Antibody Fv variants against human nucleoredoxin-like protein 2 (NXNL2)

Target: MVDILGERHLVTCKGATVEAEAALQNKVVALYFAAARCAPSRDFTPLLCDFYTALVAEARRPAPFEVVFVSADGSSQEMLDFMRELHGAWLALPFHDPYRHELRKRYNVTAIPKLVIVKQNGEVITNKGRKQIRERGLACFQDWVEAADIFQNFSV

Starting Fv, with VH and VL each numbered sequentially: VH: QVQLVQSGAEVKKPGSSVKVSCKASGGTFSSFAIHWVRQAPGQGLEWMGEIIPIFGTADYNQRFKGRVTITADESTSTAYMELSSLRSEDTAVYYCARDSEDYDYAFDIWGQGTLVTVSS VL: DIVMTQTPLSLSVTPGQPASISCRSSQSLLYSDGETYLHWYLQKPGQSPQLLIYEVSNRFSGVPDRFSGSGSGTDFTLKISRVEAEDVGVYYCMQSTEWPYTFGQGTKLEIK

Structure prediction before any mutation:
């Protein structure tokens, strides 16, 4: 369980609600700060989608990895449209949840897009997730899972 | 080329307020933090606070004890810093600066500075 | 607040000679992600500050290779291998590892 999300609820791109504890338990969690109207966010999101899909959606044994989108969009509809258009099948904080701003402060997010990789207790593994994906592709996940102390078989 | 252009110099009396503007041109505004940094005459640099316009909330240096308010208007690509209850010690050049993820909390672009003079 | 201390506060250098500026922080600038958010700026006379070095040792775009940064933990150094006339101004180190961001007092570089 990622302690920083505790008893909160997350949403899917279809608007369904899931419990954060159940969805994130025993996984490497990536906090993805982005917005639809931000051109660099739109440029990076497909790359993150490919990364996520290879690790989770198309793998024979899905990697213990989840993305939580922390939206800076101007409306719930903008957020959901962005998720439907470019995102992978990951999760998001609800648009109206003010905790989006608390996470920005906690992780010192000063620019978007930003991909922060965290342990179950909320400690930062790296705040350079976007750079690492661009430079190393799938190989960077091995470093993240090792740092998170999650030992699990998975395939890509 | 991204530029930050600030409003002109101001002369203020003690106890009043000043609002300095910082307009971005030639690039993205909303997705990068705008920081405010001041420099008293002959002195070093002091960070005042920041805002990421797309998030709409600001963070402040506690030394200003609630006298500073930082805001942004995405529609005009302009950030503002308002300093209230001015004292003579607030005489300084006020800079806005941008950071981006590419340079990891470093300020890659600076405004030209705005001199605020507080005198009776 | 993290206190940043620069030495020397003033430096007079003959053109073509090296210069070295030290910056010390009151606590480690190593963040939990393994990165160190220590940066260097130059403020030329009458101008705004400009970024020279980010994250200890990375030169900003367009910065000559005669500028180099090094250090770790609490002790950092900016070096200029051969000082040129255009290098005059005040050099500042800054930490952005934690709020509030803080600057050193500055080092004024002059040409003899």
């Amino acid at each position: 369980m990622v302690d920083i999300l505790g008893e909160r609820h997350l949403v899917t791109c279809k608007g369904a609600t899931v419990e954060a504890e159940a969805a994130l338990q025993n996984k490497v969690v990536a906090l993805y700060f982005a917005a639809a109207r931000c051109a660099p966010s739109r440029d990076f999101t497909p790359l993150l989608c490919d990364f996520y899909t290879a690790l989770v959606a198309e793998a024979r044994r899905p990697a213990p990895f989840e993305v939580v989108f922390v939206s800076a969009d101007g409306s719930s509809q903008e957020m959901l449209d962005f998720m439907r258009e470019l995102h992978g099948a990951w999760l998001a904080l609800p648009f109206h949840d003010p905790y989006r701003h608390e996470l920005r402060k906690r992780y010192n997010v000063t620019a978007i897009p930003k991909l922060v990789i965290v342990k179950q207790n909320g400690e930062v593994i790296t705040n350079k997730g976007r750079k690492q994906i661009r430079e190393r592709g799938l190989a960077c996940f091995q470093d993240w899972v090792e740092a998170a102390d999650i030992f699990q078989n998975f395939s890509v | 080329q991204v530029q930050l252009v600030q409003s002109g110099a101001e002369v203020k009396k003690p106890g009043s307020s000043v609002k300095v503007s910082c307009k971005a041109s030639g690039g993205t505004f909303s997705s990068f933090a705008i920081h405010w940094v001041r420099q008293a005459p002959g002195q070093g640099l002091e960070w005042m606070g920041e805002i990421i316009p797309i998030f709409g909330t600001a963070d402040y240096n506690q030394r200003f004890k609630g006298r500073v308010t930082i805001t942004a208007d995405e529609s005009t690509s302009t950030a503002y810093m308002e300093l209230s209850s001015l004292r003579s010690e607030d005489t300084a050049v006020y800079y806005c600066a941008r950071d981006s993820e590419d340079y990891d909390y470093a300020f890659d672009i600076w405004g030209q500075g705005t001199l605020v003079t507080v005198s009776s | 607040d993290i206190v940043m201390t620069q030495t020397p506060l003033s430096l007079s250098v003959t053109p073509g000679q090296p210069a070295s500026i030290s910056c010390r922080s009151s606590q480690s600038l190593l963040y939990s992600d393994g990165e160190t958010y220590l940066h260097w700026y130059l403020q030329k006379p009458g101008q705004s500050p400009q970024l020279l070095i980010y994250e200890v040792s990375n030169r900003f775009s367009g910065v000559p290779d005669r500028f180099s940064g090094s250090g770790s933990g609490t002790d950092f150094t900016l070096k200029i291998s051969r000082v040129e006339a255009e290098d005059v101004g005040v050099y500042y180190c800054m930490q952005s590892t934690e709020w509030p961001y803080t600057f050193g007092q500055g080092t004024k570089l002059e040409i003899k």

All structures and binding effects described here are computed, and none is measured.

What happens with aspartate in place of VH Ser30, tyrosine in place of VH Phe32 and VH Asp102, and tryptophan in place of VH Ile54? The isoleucine touches target Arg37, Ala72 and Ile112, while VH Asp102 pairs with target Arg130.

The predicted effect is slightly positive, and this variant becomes the parent for further substitutions. The tryptophan covers more surface and hydrogen-bonds to the target's Thr110 backbone, while VH Asp30 meets target Arg37. These gains may offset the lost salt bridge.

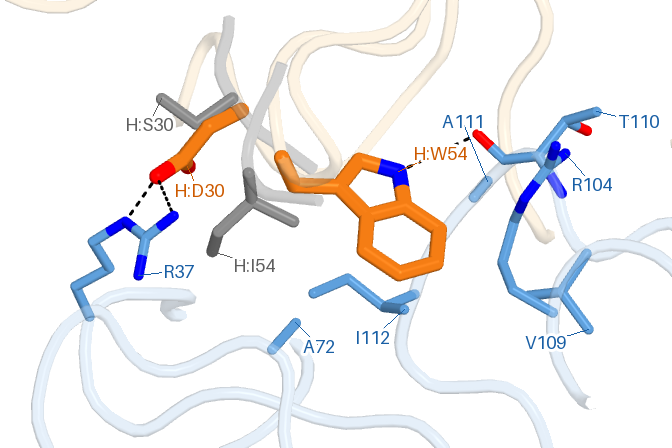
VH Trp54 and VH Asp30 near target Arg37 and Thr110, with old side chains gray, new ones orange and target residues blue. These views use one predicted model apiece and draw its polar contacts as dashes; the text counts only contacts that most of the models share.

What about serine in place of VH Asp30, tyrosine in place of VH Trp54 and glycine in place of VH Tyr103? The first two hold the contacts just described; the third has no steady partner.

This variant is predicted to bind more tightly and becomes the parent. VH Tyr54 touches only target Ala72 and Ile112, but the backbones of VH Tyr102 and VH Gly103 now hydrogen-bond to target Lys114. Glycine's flexibility may let the loop settle closer.

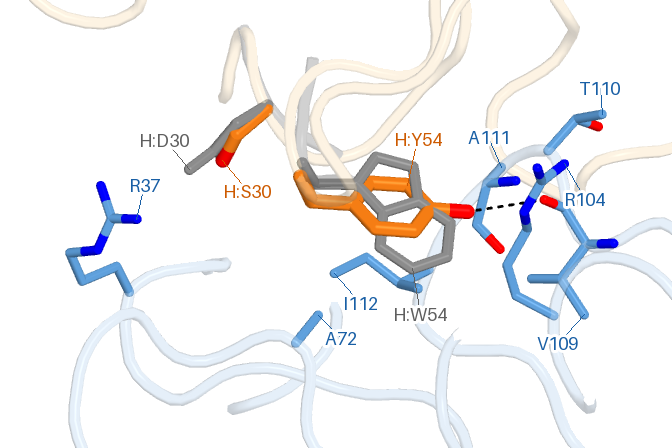
VH Tyr54 and VH Ser30 with target Arg37, Ala72 and Ile112.

How does tyrosine fare in place of both VH Asp59, which grazes target Arg104, and VH Asp104, which pairs with target Lys128 and Lys131?

The pair is predicted to be tolerated, without gain, so the parent stays. VH Tyr59 reaches target His101, Arg104 and Lys105, while VH Tyr104 finds no lasting contact. The added packing may balance the lost salt bridges.

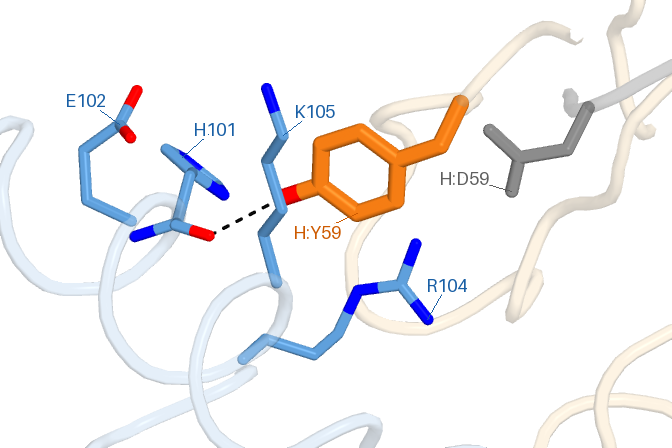
VH Tyr59 with target His101, Arg104 and Lys105.

What follows from isoleucine in place of VH Tyr54, beside target Ala72 and Ile112, and tyrosine in place of VH Gly103, bonded to target Lys114?

The predicted effect is strongly negative, and both are dropped. The complex cannot be modelled reliably, so contacts offer no explanation.

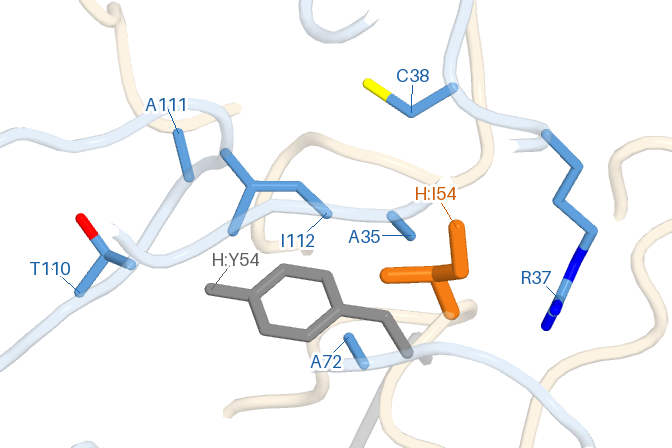
The site of isoleucine in place of VH Tyr54, with target Ala72 and Ile112.

What does glutamine do in place of both VH Asp99 and VH Tyr105? The aspartate hydrogen-bonds to target Thr110; the tyrosine lies against target Asn108 and Thr110.

The variant is predicted to bind far more weakly and is discarded. No dependable binding arrangement emerges, though the loss suggests that at least one of these residues anchors the interface.

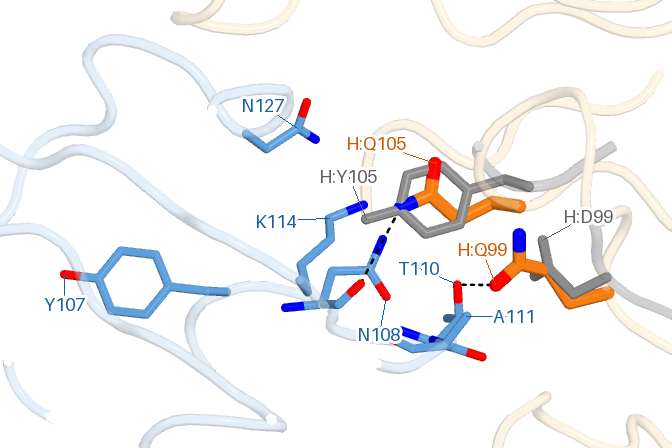
The sites of glutamine in place of VH Asp99 and VH Tyr105, with target Asn108 and Thr110.

What if isoleucine stands in place of VH Tyr54, glutamate in place of VH Tyr102 and serine in place of VH Gly103? The first touches target Ala72 and Ile112, and the others bond to target Lys114.

The combination is predicted to be damaging, so the parent remains. The isoleucine adds target Ala35 and Arg37, but both altered CDR-H3 positions lose their steady contacts, which probably outweighs that gain.

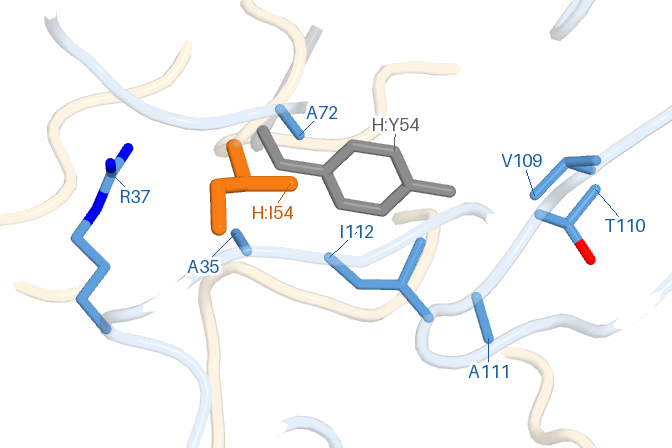
VH Ile54 with target Ala35, Arg37, Ala72 and Ile112.

And isoleucine in place of VH Tyr54, at that same patch, with aspartate in place of VL Glu98, which has no steady contact?

This variant is predicted to bind far more tightly and is carried forward. The isoleucine nestles against target Ala35, Arg37, Cys38 and Ile112, while the aspartate stays unengaged. A branched aliphatic side chain may suit this largely nonpolar patch, although neither substitution is tested alone. The two earlier losses involving isoleucine now point toward their CDR-H3 changes, both of which remove VH Gly103.

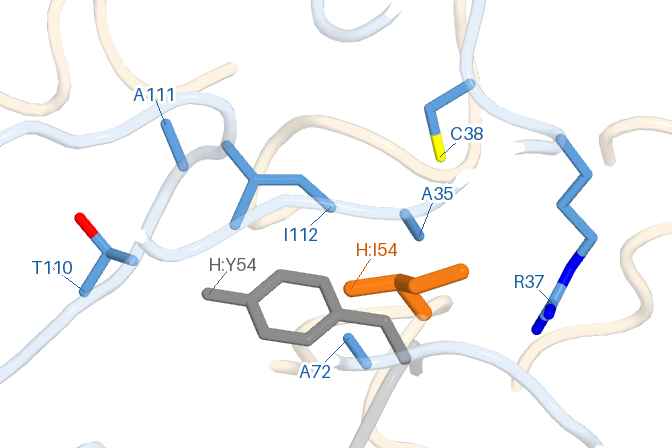
VH Ile54 with target Ala35, Arg37, Cys38 and Ile112.

What comes of tyrosine in place of VH Ser31, leucine in place of VH Tyr32, and glutamine in place of VH Ile54 and VH Tyr102? On the target, these respectively touch Ile112, Ala111, the Cys38 patch, and Lys114, Arg130 and Lys131.

The predicted effect is negative, and none is kept. VH Tyr31 adds target Cys38 and Pro40, but VH Gln54 touches only target Ala72 and VH Gln102 hardly engages. Polar glutamine may match the nonpolar patch poorly.

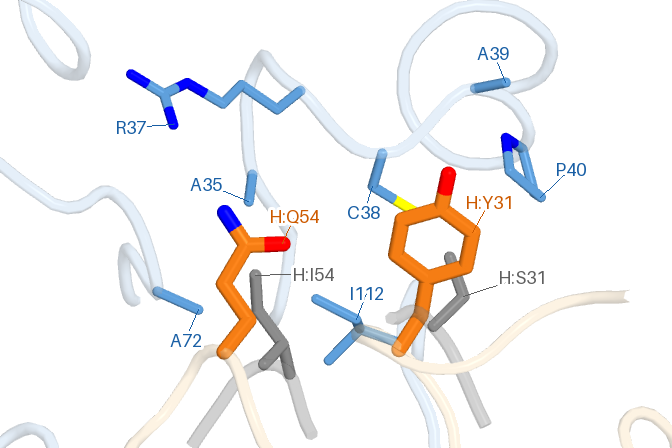
VH Tyr31 and VH Gln54 with target Cys38, Pro40 and Ala72.

How about tyrosine in place of VH Ile52, glutamine in place of VH Thr57 and threonine in place of VH Tyr105? The first and last touch target Thr110, and VH Thr57 hydrogen-bonds to target Arg104.

The set is predicted to be severely damaging and is rejected. With no reliable structure, crowding or lost packing around target Thr110 is only a guess.

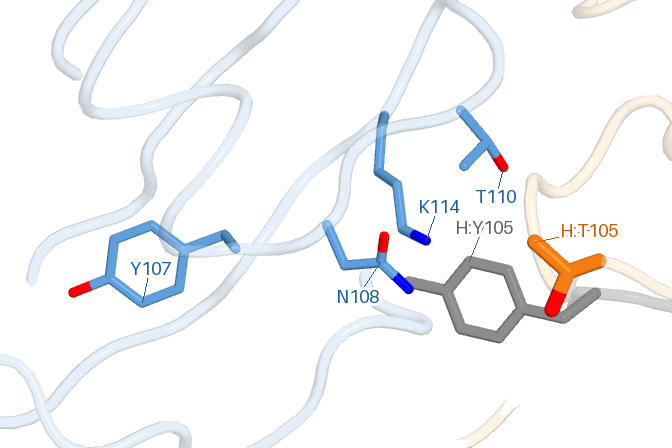
The site of threonine in place of VH Tyr105, with target Asn108 and Thr110.

What results from tyrosine in place of VH Gly27, glutamate in place of VH Thr57, serine in place of VH Tyr102, tryptophan in place of VH Tyr105 and glutamine in place of VL Asp98? The middle three hydrogen-bond to target Arg104, Lys114 and Asn108 respectively; the others lack steady partners.

Together they are predicted to be advantageous, giving a new parent. VH Glu57 bonds to target His101 and forms a salt bridge with target Arg104, as does VH Asp59 with that arginine. VH Trp105 preserves the tyrosine's contacts. Better charge matching may contribute, but no substitution is isolated.

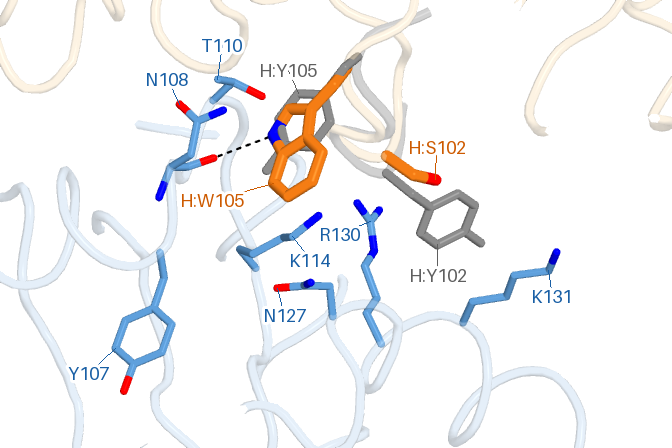
VH Trp105 and VH Ser102 with target Asn108, Thr110 and Lys114.

What is the effect of threonine in place of VH Ser31 and glutamate in place of VH Ser102, whose backbones bond to target Ile112 and Lys114 respectively?

The predicted effect is neutral, leaving the parent unchanged. Threonine keeps its backbone bond and adds packing against target Cys38 and Ile112, perhaps compensating for the glutamate's lack of contact.

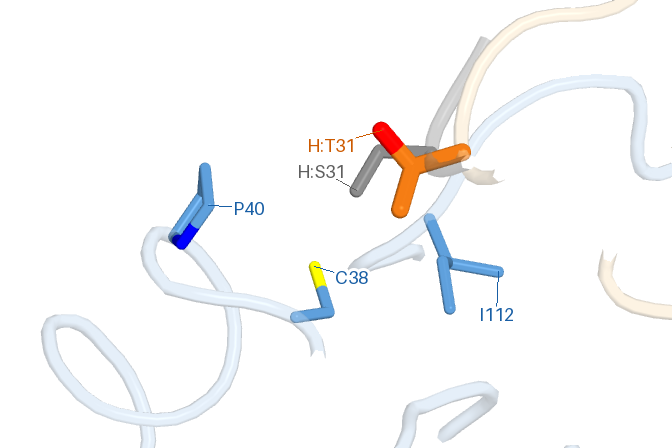
VH Thr31 with target Cys38, Pro40 and Ile112.

How does the Fv respond to phenylalanine in place of VH Thr28 and tyrosine in place of VH Phe55 and VH Glu101? The threonine touches target Cys38 and Pro40, VH Phe55 meets target Phe33, Ala72, Arg104 and Ile112, and the glutamate makes only glancing contact.

It is predicted to bind more weakly, so the parent stands. VH Phe28 shifts toward target Arg37, and VH Tyr55 loses target Phe33 and Ile112, possibly because its hydroxyl sits poorly among nonpolar neighbours.

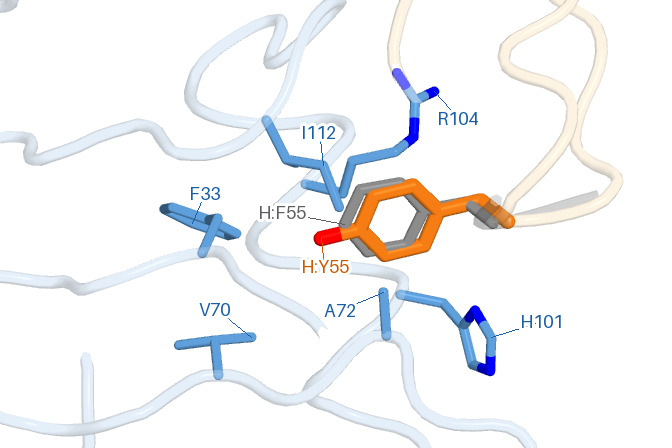
VH Tyr55 with target Phe33, Ala72, Arg104 and Ile112.

What about aspartate in place of VH Thr28, tryptophan in place of VH Phe55, glutamate in place of VH Ser102 and tyrosine in place of VL His39? The VH residues' partners include target Pro40, Phe33 and Lys114 respectively; the histidine has none.

The predicted effect is slightly positive, and all four carry forward. VH Trp55 retains target Phe33 and extends to target Arg100 and His101. Its larger ring may make up for CDR-H3 losing its backbone bonds to target Lys114.

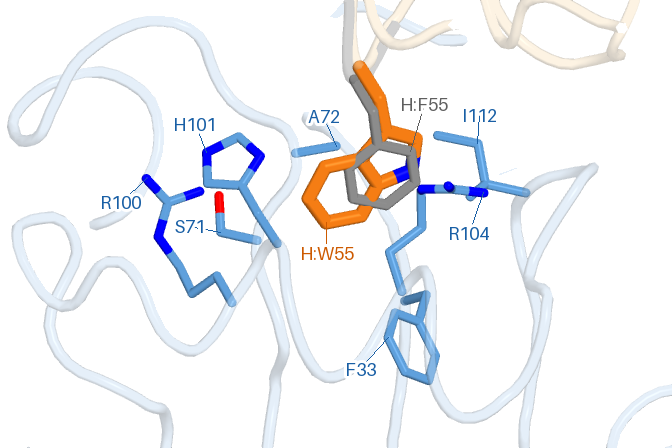
VH Trp55 with target Phe33, Arg100, His101 and Arg104.

What happens with leucine in place of VH Glu57 and VL Tyr37, and histidine in place of VH Asp99? The glutamate engages target His101 and Arg104, the tyrosine brushes target Asn127 and Lys128, and the aspartate bonds to target Thr110.

The variant is predicted to bind much more weakly and is set aside. VH Leu57 and VH His99 still touch the target, but the glutamate's salt bridge and aspartate's hydrogen bond disappear, as does the bond from VH Trp105 to target Asn108. Packing apparently cannot replace this polar network.

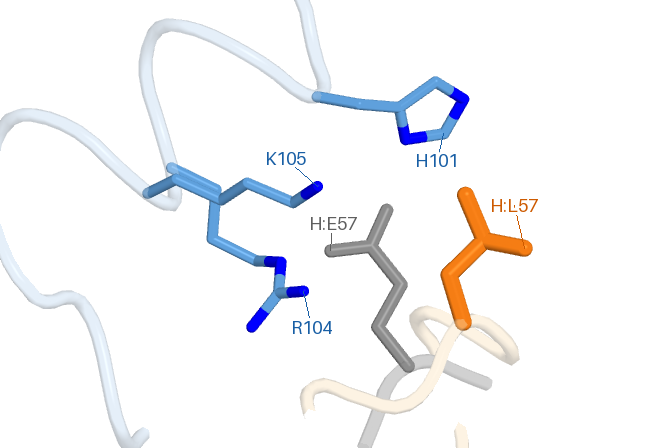
VH Leu57 with target His101 and Arg104.

What follows from leucine in place of VH Ile52, valine in place of VH Ile54 and histidine in place of VL Tyr39? The isoleucines rest on target Thr110 and the Cys38 patch respectively; the tyrosine has no steady partner.

The set is predicted to be slightly advantageous and is kept. Leucine holds target Thr110, while valine keeps most of its patch and gains a backbone hydrogen bond to target Arg37, suggesting a subtly better fit. VH Glu57 loses its salt bridge, so that bond seems dispensable.

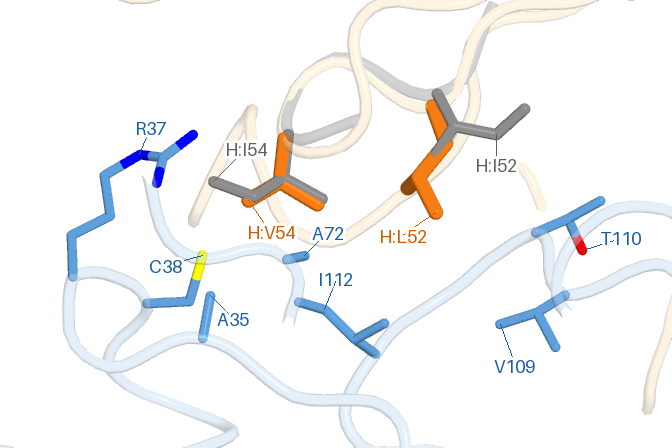
VH Val54 and VH Leu52 with target Arg37, Cys38 and Thr110.

This last variant is the best overall, predicted to bind far more tightly than the starting Fv: VH: QVQLVQSGAEVKKPGSSVKVSCKASGYDFSSYAIHWVRQAPGQGLEWMGEILPVWGEADYNQRFKGRVTITADESTSTAYMELSSLRSEDTAVYYCARDSEEGDWAFDIWGQGTLVTVSS VL: DIVMTQTPLSLSVTPGQPASISCRSSQSLLYSDGETYLHWYLQKPGQSPQLLIYEVSNRFSGVPDRFSGSGSGTDFTLKISRVEAEDVGVYYCMQSTQWPYTFGQGTKLEIK

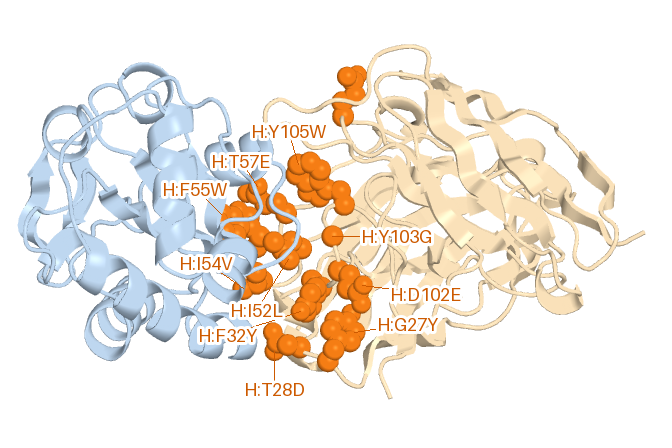
The final complex, with the target pale blue, the binder pale orange and side chains that differ from the start as orange spheres.

What does NXNL2 want from a binder? The predictions favor a grip on the target loop from Asn108 to Ile112, through backbone bonds from VH Ser31 and VH Ala33, aspartate at VH 99, and tyrosine or tryptophan at VH 105. They favor branched aliphatic residues at VH 52 and VH 54, phenylalanine or tryptophan at VH 55, and glycine at VH 103. Around this core, acidic VH Glu50, VH Asp59, VH Glu74, VH Asp104 and VL Glu55 complement target Arg37, Arg104, Lys114 and Lys128, while VH Glu57 bonds to target His101.

The predictions argue against replacing VH Asp99 or VH Gly103, removing the aromatic ring at VH 105, or placing glutamine at VH 54 or tyrosine at VH 55. Each warning is an inference from variants carrying several substitutions.